Interviewer: The target is a nucleotide-binding universal stress protein of the UspA family, from Halobacteria, possibly just one domain of it.

Its sequence is: MDLLVALDDSEPGWAALEYALEEHPEADITVTHVVDLSESGYGEFAHLGSDTMAERRRERAEELFEEARERATGREPPAEIETELLEGPPATEIIELAAERGVDRICVGSHGRTGVSRILLGSVAERIARRAPVPVTIVR

The starting antibody Fv is: VH: QVQLVQSGAEVRKPGASVKVSCKASGDTFINFIISWVRQAPGQGLEWMGSIDVLLGVTAYAQKFQGRVTITADESTSTAYMELSSLRSEDTAIYYCARFDLALVALDSWGKGTLVTVSS VL: DIQMTQSPSTLSASIGDRVTITCRASEGNPNTLAWYQQKPGKAPKLLIYKASTLQSGAPSRFSGSGSGTDFTLTISSLQPDDFATYYCQQHKRRIATFGGGTKLEIK

Computed backbone of the complex, before any changes:
Amino acid sequence: MDLLVALDDSEPGWAALEYALEEHPEADITVTHVVDLSESGYGEFAHLGSDTMAERRRERAEELFEEARERATGREPPAEIETELLEGPPATEIIELAAERGVDRICVGSHGRTGVSRILLGSVAERIARRAPVPVTIVR
Amino acid sequence: QVQLVQSGAEVRKPGASVKVSCKASGDTFINFIISWVRQAPGQGLEWMGSIDVLLGVTAYAQKFQGRVTITADESTSTAYMELSSLRSEDTAIYYCARFDLALVALDSWGKGTLVTVSS
Amino acid sequence: DIQMTQSPSTLSASIGDRVTITCRASEGNPNTLAWYQQKPGKAPKLLIYKASTLQSGAPSRFSGSGSGTDFTLTISSLQPDDFATYYCQQHKRRIATFGGGTKLEIK
């Protein structure tokens, strides 16, 4: 069983990873994170600032993946995960990767880091659920 | 049954622009991902770009970046491809096709629109 | 963008022959290669998707194989209706690329 977990540094994002590890302990899990470079210049005017923001976001993605591996290997029995860093529009990249790899399921948090005090389903999770060619588990 | 109906043949002079339409039916339009593919006389197929109507996301082949614009109009269930700064080597048949994400392939094709660029 | 190298560019064969056409991609993804058939004056038609899955309504004499960067379309016993041009196409990260095509002609 091949699972794709869309991870960000949010409570629902981490809950999606924990759900995958707990409910599918024998699955081949790929943890993915998407860097949206179209937003790298948000609030900034300098061209050099956008390149620096992209590099910083990739560094934070690697830190996120290290934490995910620690959580997986810290389980009993320990689990191994693969990681994949993507760049582009988040929902589209996650959906495209799932289709290209022929995964059996996508696990995603109900909202992301930018979902401040929201009760509703985040736009990324909603778009994945509406478009994905495979079952989607949305974790709160 | 998915059907893609394209606009009629066009003639343009070098330096002009052309806009080809592709009316989609047989599914709710927001579910379409429409790709554009051209074929010059006696030549192979050349993928130009696509639009995901639901997500509002476009993608373009590097060769056409900056000259092609792909859009969609939900009110008319129609996708458009506009090619600017035309040259004689842009003379071709331009196809629209539906990209099926589950198949990862173009499973329905329009009949093509001939665009002729000549002085 | 991915580069696709398709060979041969032209292939002459007789009815009943086993025919093989190949594609090589500059980058691999084993689940995204498609094959299309195009007859003169017509739009292309999807024949095989995901490297090896035969499209509904396509003849069983067509098969696809391969993964990674190397892919093959095989016609087990060539029929008159199979004389056409064949294109491979790979899709990766929203970008698609066609091979140069193989024109299959009567010998």

Where is the site?

Designer: Mostly on helices. One stretch presents T92, I95, A99 and the acidic E93, E96 and E100; another presents the basic R127, R130 and R131. Loop residues P89 and P133 lie alongside. Antibody residues are marked VH or VL and numbered sequentially along each chain; unmarked residues are the target's. All structures and binding effects here are computed, not measured.

Interviewer: What happens with VH F99A and VL N31D together?

Designer: VH F99 grazes E96, while VL N31 has no steady contact. The predicted effect is strongly negative, with no reliable pose. Losing an aromatic ring could unsettle CDR-H3, and aspartate could be repelled by E100, but this design can't separate them.

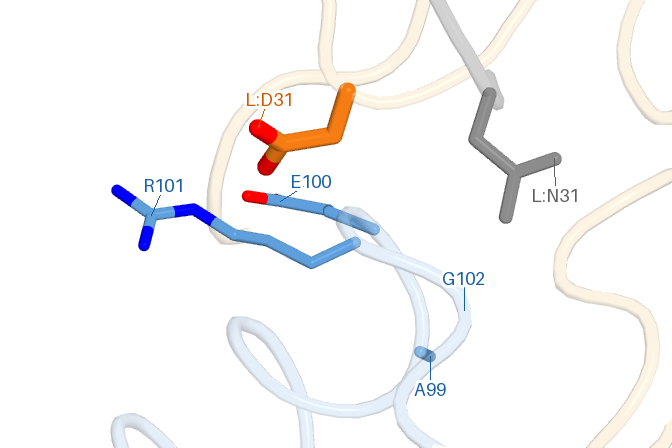
VL N31D, overlaid on the earlier pose near target A99, E100, R101 and G102, with the old side chain gray, the new one orange and target residues blue. Here and below, any dashes link polar atoms that lie close in one sampled model; the discussion ignores those that don't recur across predictions.

Interviewer: And VH F99Y/L101G?

Designer: Besides VH F99, this changes VH L101, which rests against I95, A99, R131 and P133. The design is far less likely to bind, by the model, and finds no convincing pose. Glycine probably leaves that patch uncovered, though the tyrosine may contribute.

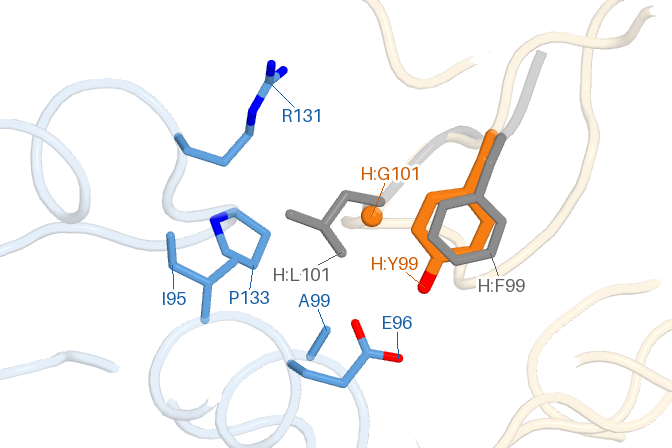
VH F99Y/L101G with target I95, E96, A99, R131 and P133.

Interviewer: What about VH L55S/G56D, in CDR-H2?

Designer: VH L55 lies against T92 and R127; VH G56 makes no lasting contact. The pair is predicted to stabilize the complex and becomes the current lead. Serine hydrogen-bonds to T92, although some other contacts with R130 and R131 disappear. The aspartate has no steady partner, so which edit helps is unclear.

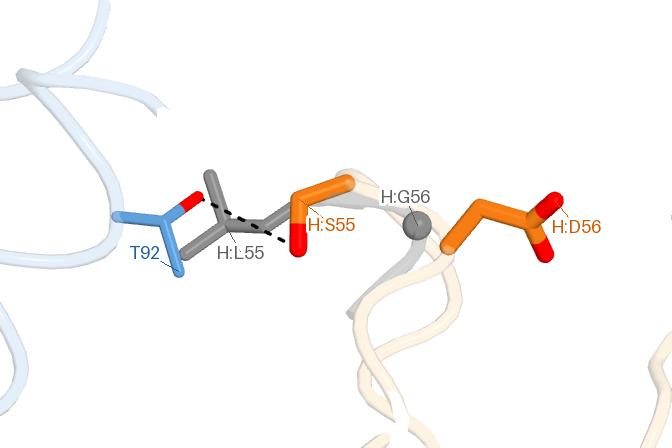
VH L55S/G56D near target T92, with the old binder overlaid on the new pose.

Interviewer: How does VL R93Y fare?

Designer: This CDR-L3 arginine makes a backbone hydrogen bond with E100. Replacing it has a large negative predicted effect, and no dependable pose emerges. Tyrosine keeps the backbone atoms, so the likelier loss is positive charge amid the target's glutamates.

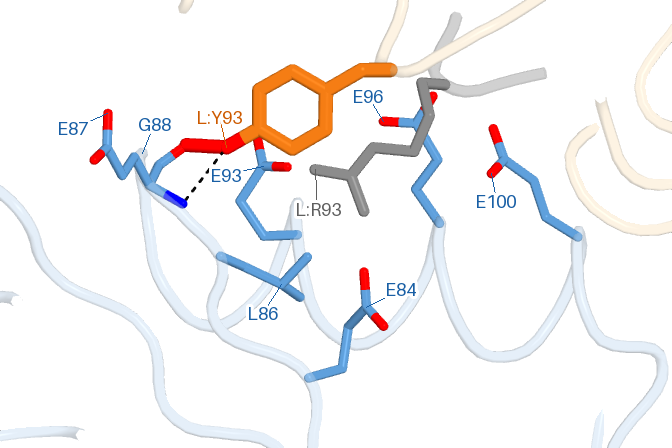
VL R93Y with target E84, E93, E96, E100 and neighbors.

Interviewer: And VH V53P?

Designer: The valine has no regular contact with the target. By the model, the design is less likely to bind. Proline makes no steady contact either, but VH I30 and VH N31 gain backbone bonds to R131, while VL N31 loses the bonds it makes in the current lead to the A99 and E100 backbone. Perhaps the rigid ring shifts how the antibody sits.

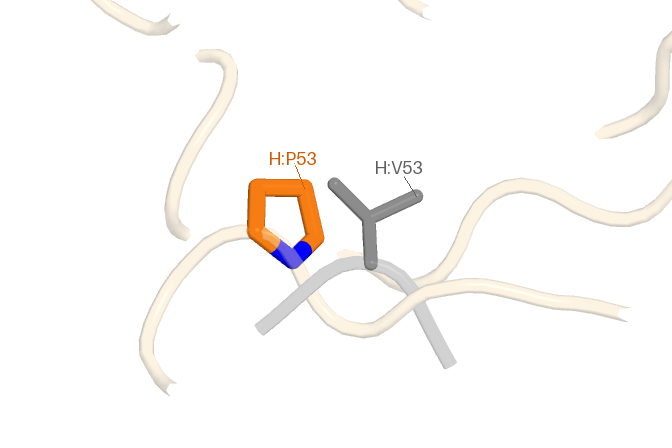
VH V53P, with no target residue close enough to show.

Interviewer: What does VL N29R/N31Q do in CDR-L1?

Designer: VL N29 brushes E100, and VL N31 has those two backbone bonds. The pair is predicted to destabilize the complex greatly. Arginine forms a salt bridge with E100, but glutamine lies against G102 without the bonds. Its longer reach may be the problem, though neither edit is isolated.

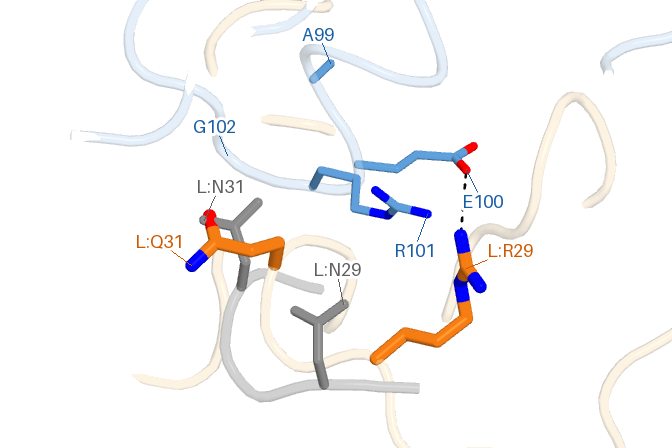
VL N29R/N31Q with target A99, E100, R101 and G102.

Interviewer: And VL N31D alone?

Designer: It replaces the same amide that bonds to the A99 and E100 backbone. The predicted effect is sharply negative, leaving no trustworthy pose. Aspartate is similar in size, but cannot donate a side-chain hydrogen bond and brings negative charge near E100. Either could explain the loss.

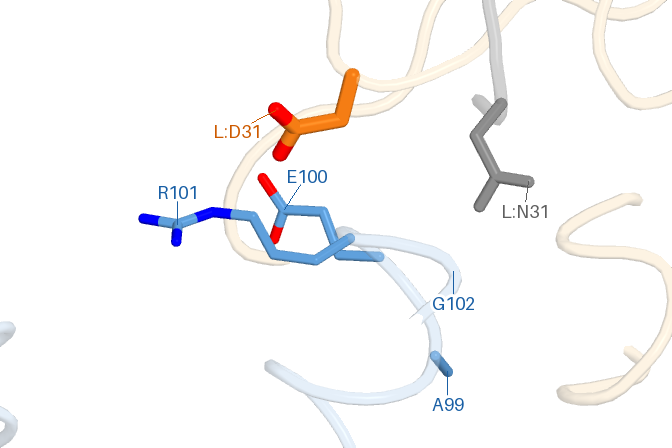
VL N31D, overlaid on the earlier pose beside target A99, E100, R101 and G102.

Interviewer: What about VH V57D?

Designer: The valine sits against P89. The edit is predicted to destabilize the complex. Aspartate keeps that contact and hydrogen-bonds to T92, while bonds elsewhere rearrange, including losses at VL N31 and VL R93. The new bond probably doesn't repay the cost of stripping water from a charge beside proline.

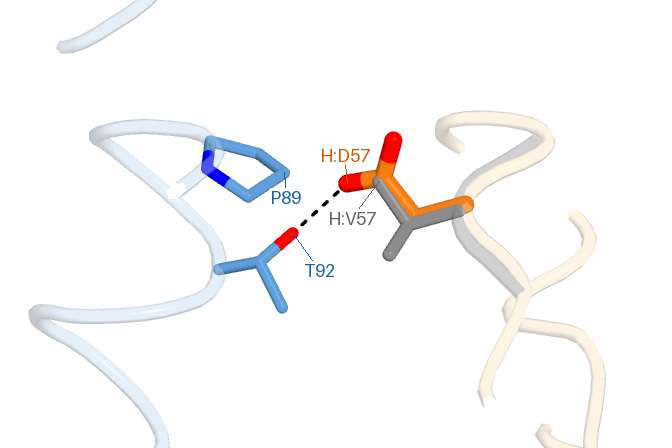
VH V57D near target P89 and T92, with the old binder overlaid on the new pose.

Interviewer: What comes of VH L101Y?

Designer: In the current lead, this leucine packs only against A99. With tyrosine the design is more likely to bind, by the model, and becomes the current lead. The ring covers I95, E96, R131 and P133, and the residue hydrogen-bonds to E96. CDR-H1 gains contacts with R131, though VL N31 loses its backbone bonds. A large ring with a polar tip seems to suit this partly greasy, partly charged patch.

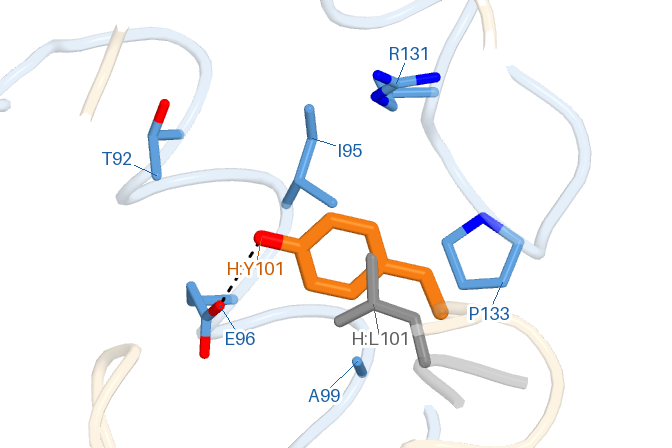
VH L101Y with target I95, E96, R131, P133 and neighbors.

Interviewer: And VH I30D/V57D?

Designer: VH I30 bonds to R131 through its backbone, and VH V57 now touches P89 and T92. The predicted effect is negative. VH D30 keeps the backbone bond, and VH D57 again bonds to T92. Given its earlier result alone, VH V57D is the likelier cause.

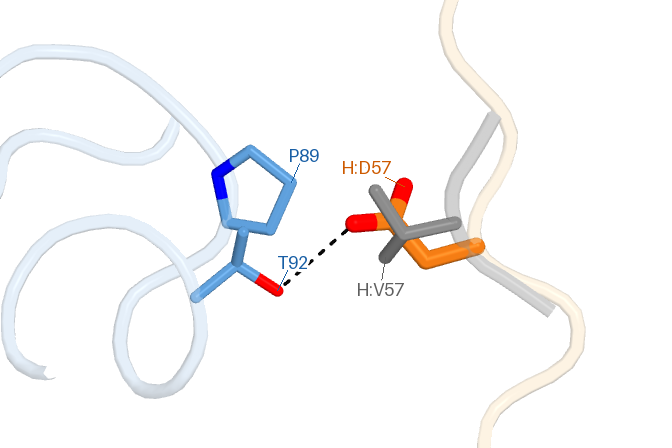
VH V57D with target P89 and T92.

Interviewer: How about VH L54W?

Designer: The leucine nestles against R127 and R130. Tryptophan makes the design less likely to bind, by the model. It extends to E126, but VH S55 loses contact with R127 and VL P30 with E100. The extra bulk may nudge the partners out of position.

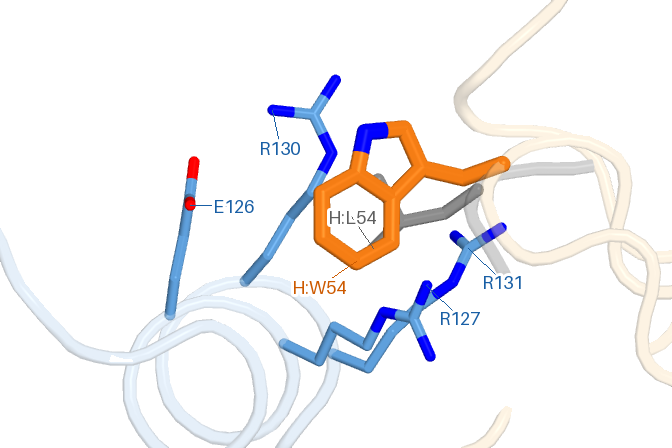
VH L54W with target E126, R127, R130 and R131.

Interviewer: What happens with VH N31E and VL P30N?

Designer: VH N31 has a backbone bond to R131, and VL P30 leans on E100. Together the edits are predicted to destabilize the complex. Glutamate keeps the bond without gaining a salt bridge, asparagine only skims E100, R101 and G102, and VH I30 loses its bond to R131. Removing proline may loosen CDR-L1, but either edit could be responsible.

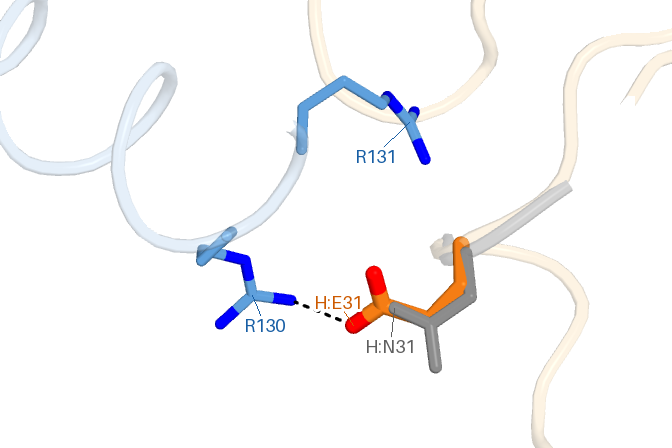
VH N31E with target R130 and R131.

Interviewer: And VH I30Y/I33Q?

Designer: Both isoleucines meet R131, VH I30 by its backbone and VH I33 by packing. For this pair, the predicted effect is negative. Tyrosine rests on R130 without the backbone bond, and glutamine hardly reaches E96 or R131. Weaker support around R131 is a plausible reason.

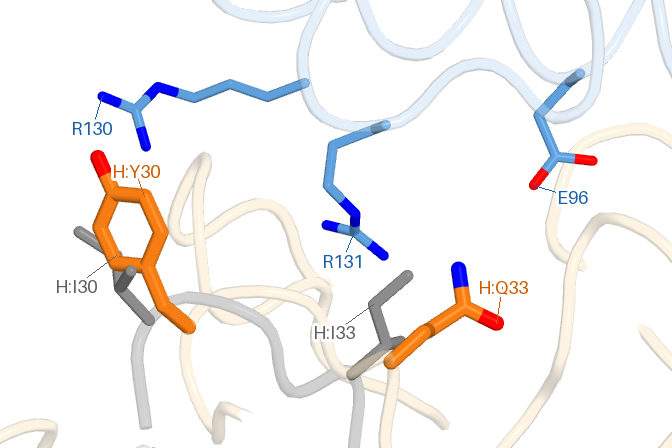
VH I30Y/I33Q with target E96, R130 and R131.

Interviewer: What about VH N31D/S55L?

Designer: VH N31 has its backbone bond to R131, and VH S55 now lies against R127. These edits are predicted to stabilize the complex, and the current lead takes both. Aspartate keeps the bond and adds a salt bridge with R130, while the restored leucine covers T92 and R127. VL N29 and VL N31 gain bonds to the E100 backbone. Charge pairing and broader packing could each help.

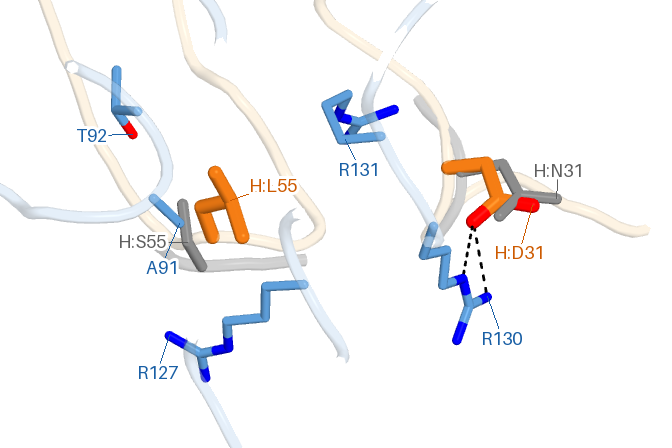
VH N31D/S55L with target T92, R127, R130, R131 and A91.

Interviewer: And VH Y101L with VL K92L?

Designer: The tyrosine spans I95, E96, R131 and P133, and the lysine lightly touches E96 and E100. The design is much less likely to bind, by the model. VH L101 loses E96, VL L92 packs against E100, and VL R93 gives up its E93 salt bridge and its backbone bond to E96. Removing both a hydroxyl and a positive charge probably weakens the hold on these glutamates.

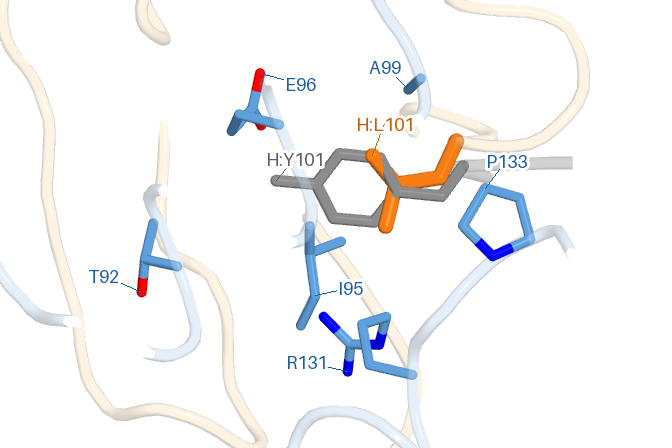
VH Y101L with target I95, E96, R131, P133 and neighbors.

Interviewer: What does VH I30S do?

Designer: The isoleucine now only grazes R130 and R131. The predicted effect is about neutral, so the current lead stays. Serine touches them just as lightly, suggesting this side chain contributes little.

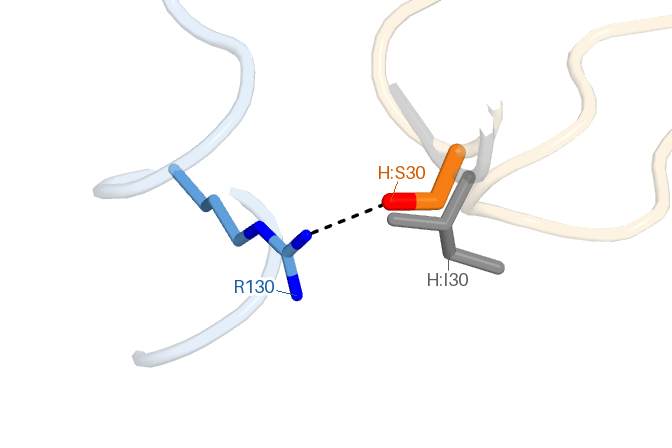
VH I30S with target R130.

Interviewer: Which design comes out best overall?

Designer: The one carrying VH N31D/G56D/L101Y. By the model it is far more likely to bind than the start, and its interface is predicted with confidence.

Its sequence is: VH: QVQLVQSGAEVRKPGASVKVSCKASGDTFIDFIISWVRQAPGQGLEWMGSIDVLLDVTAYAQKFQGRVTITADESTSTAYMELSSLRSEDTAIYYCARFDYALVALDSWGKGTLVTVSS VL: DIQMTQSPSTLSASIGDRVTITCRASEGNPNTLAWYQQKPGKAPKLLIYKASTLQSGAPSRFSGSGSGTDFTLTISSLQPDDFATYYCQQHKRRIATFGGGTKLEIK

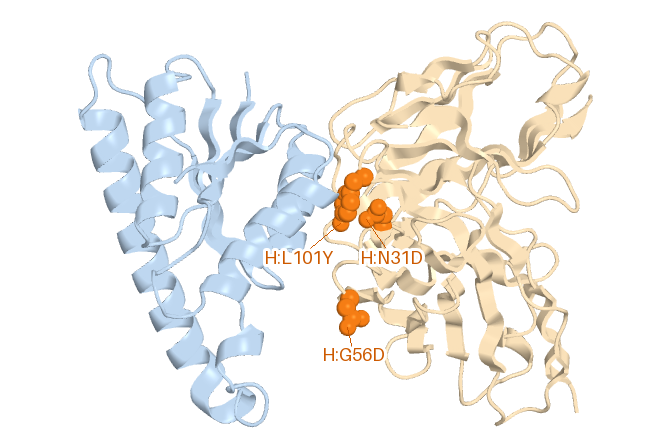
The final complex, with the target pale blue, the binder pale orange and side chains that differ from the start as orange spheres.

Interviewer: So what does this target want from a binder?

Designer: The predictions favor tyrosine at VH 101, covering I95, R131 and P133 while bonding to E96. On the basic side, they favor aspartates at VH 31 and VH 52, paired with R130 and R131, and moderately sized hydrophobic residues at VH 33, 54, 55 and 57, although serine also serves at VH 55. On the acidic side, they favor arginines at VL 93 and VL 94 facing the glutamates, VL H91 bonding to E96, and a short, neutral asparagine at VL 31 for the E100 backbone.

They disfavor negative charge at VL 31 or VH 57, tyrosine in place of VL R93, tryptophan at VH 54 and proline at VH 53. An added contact appears to be worth having only when the surrounding fit survives.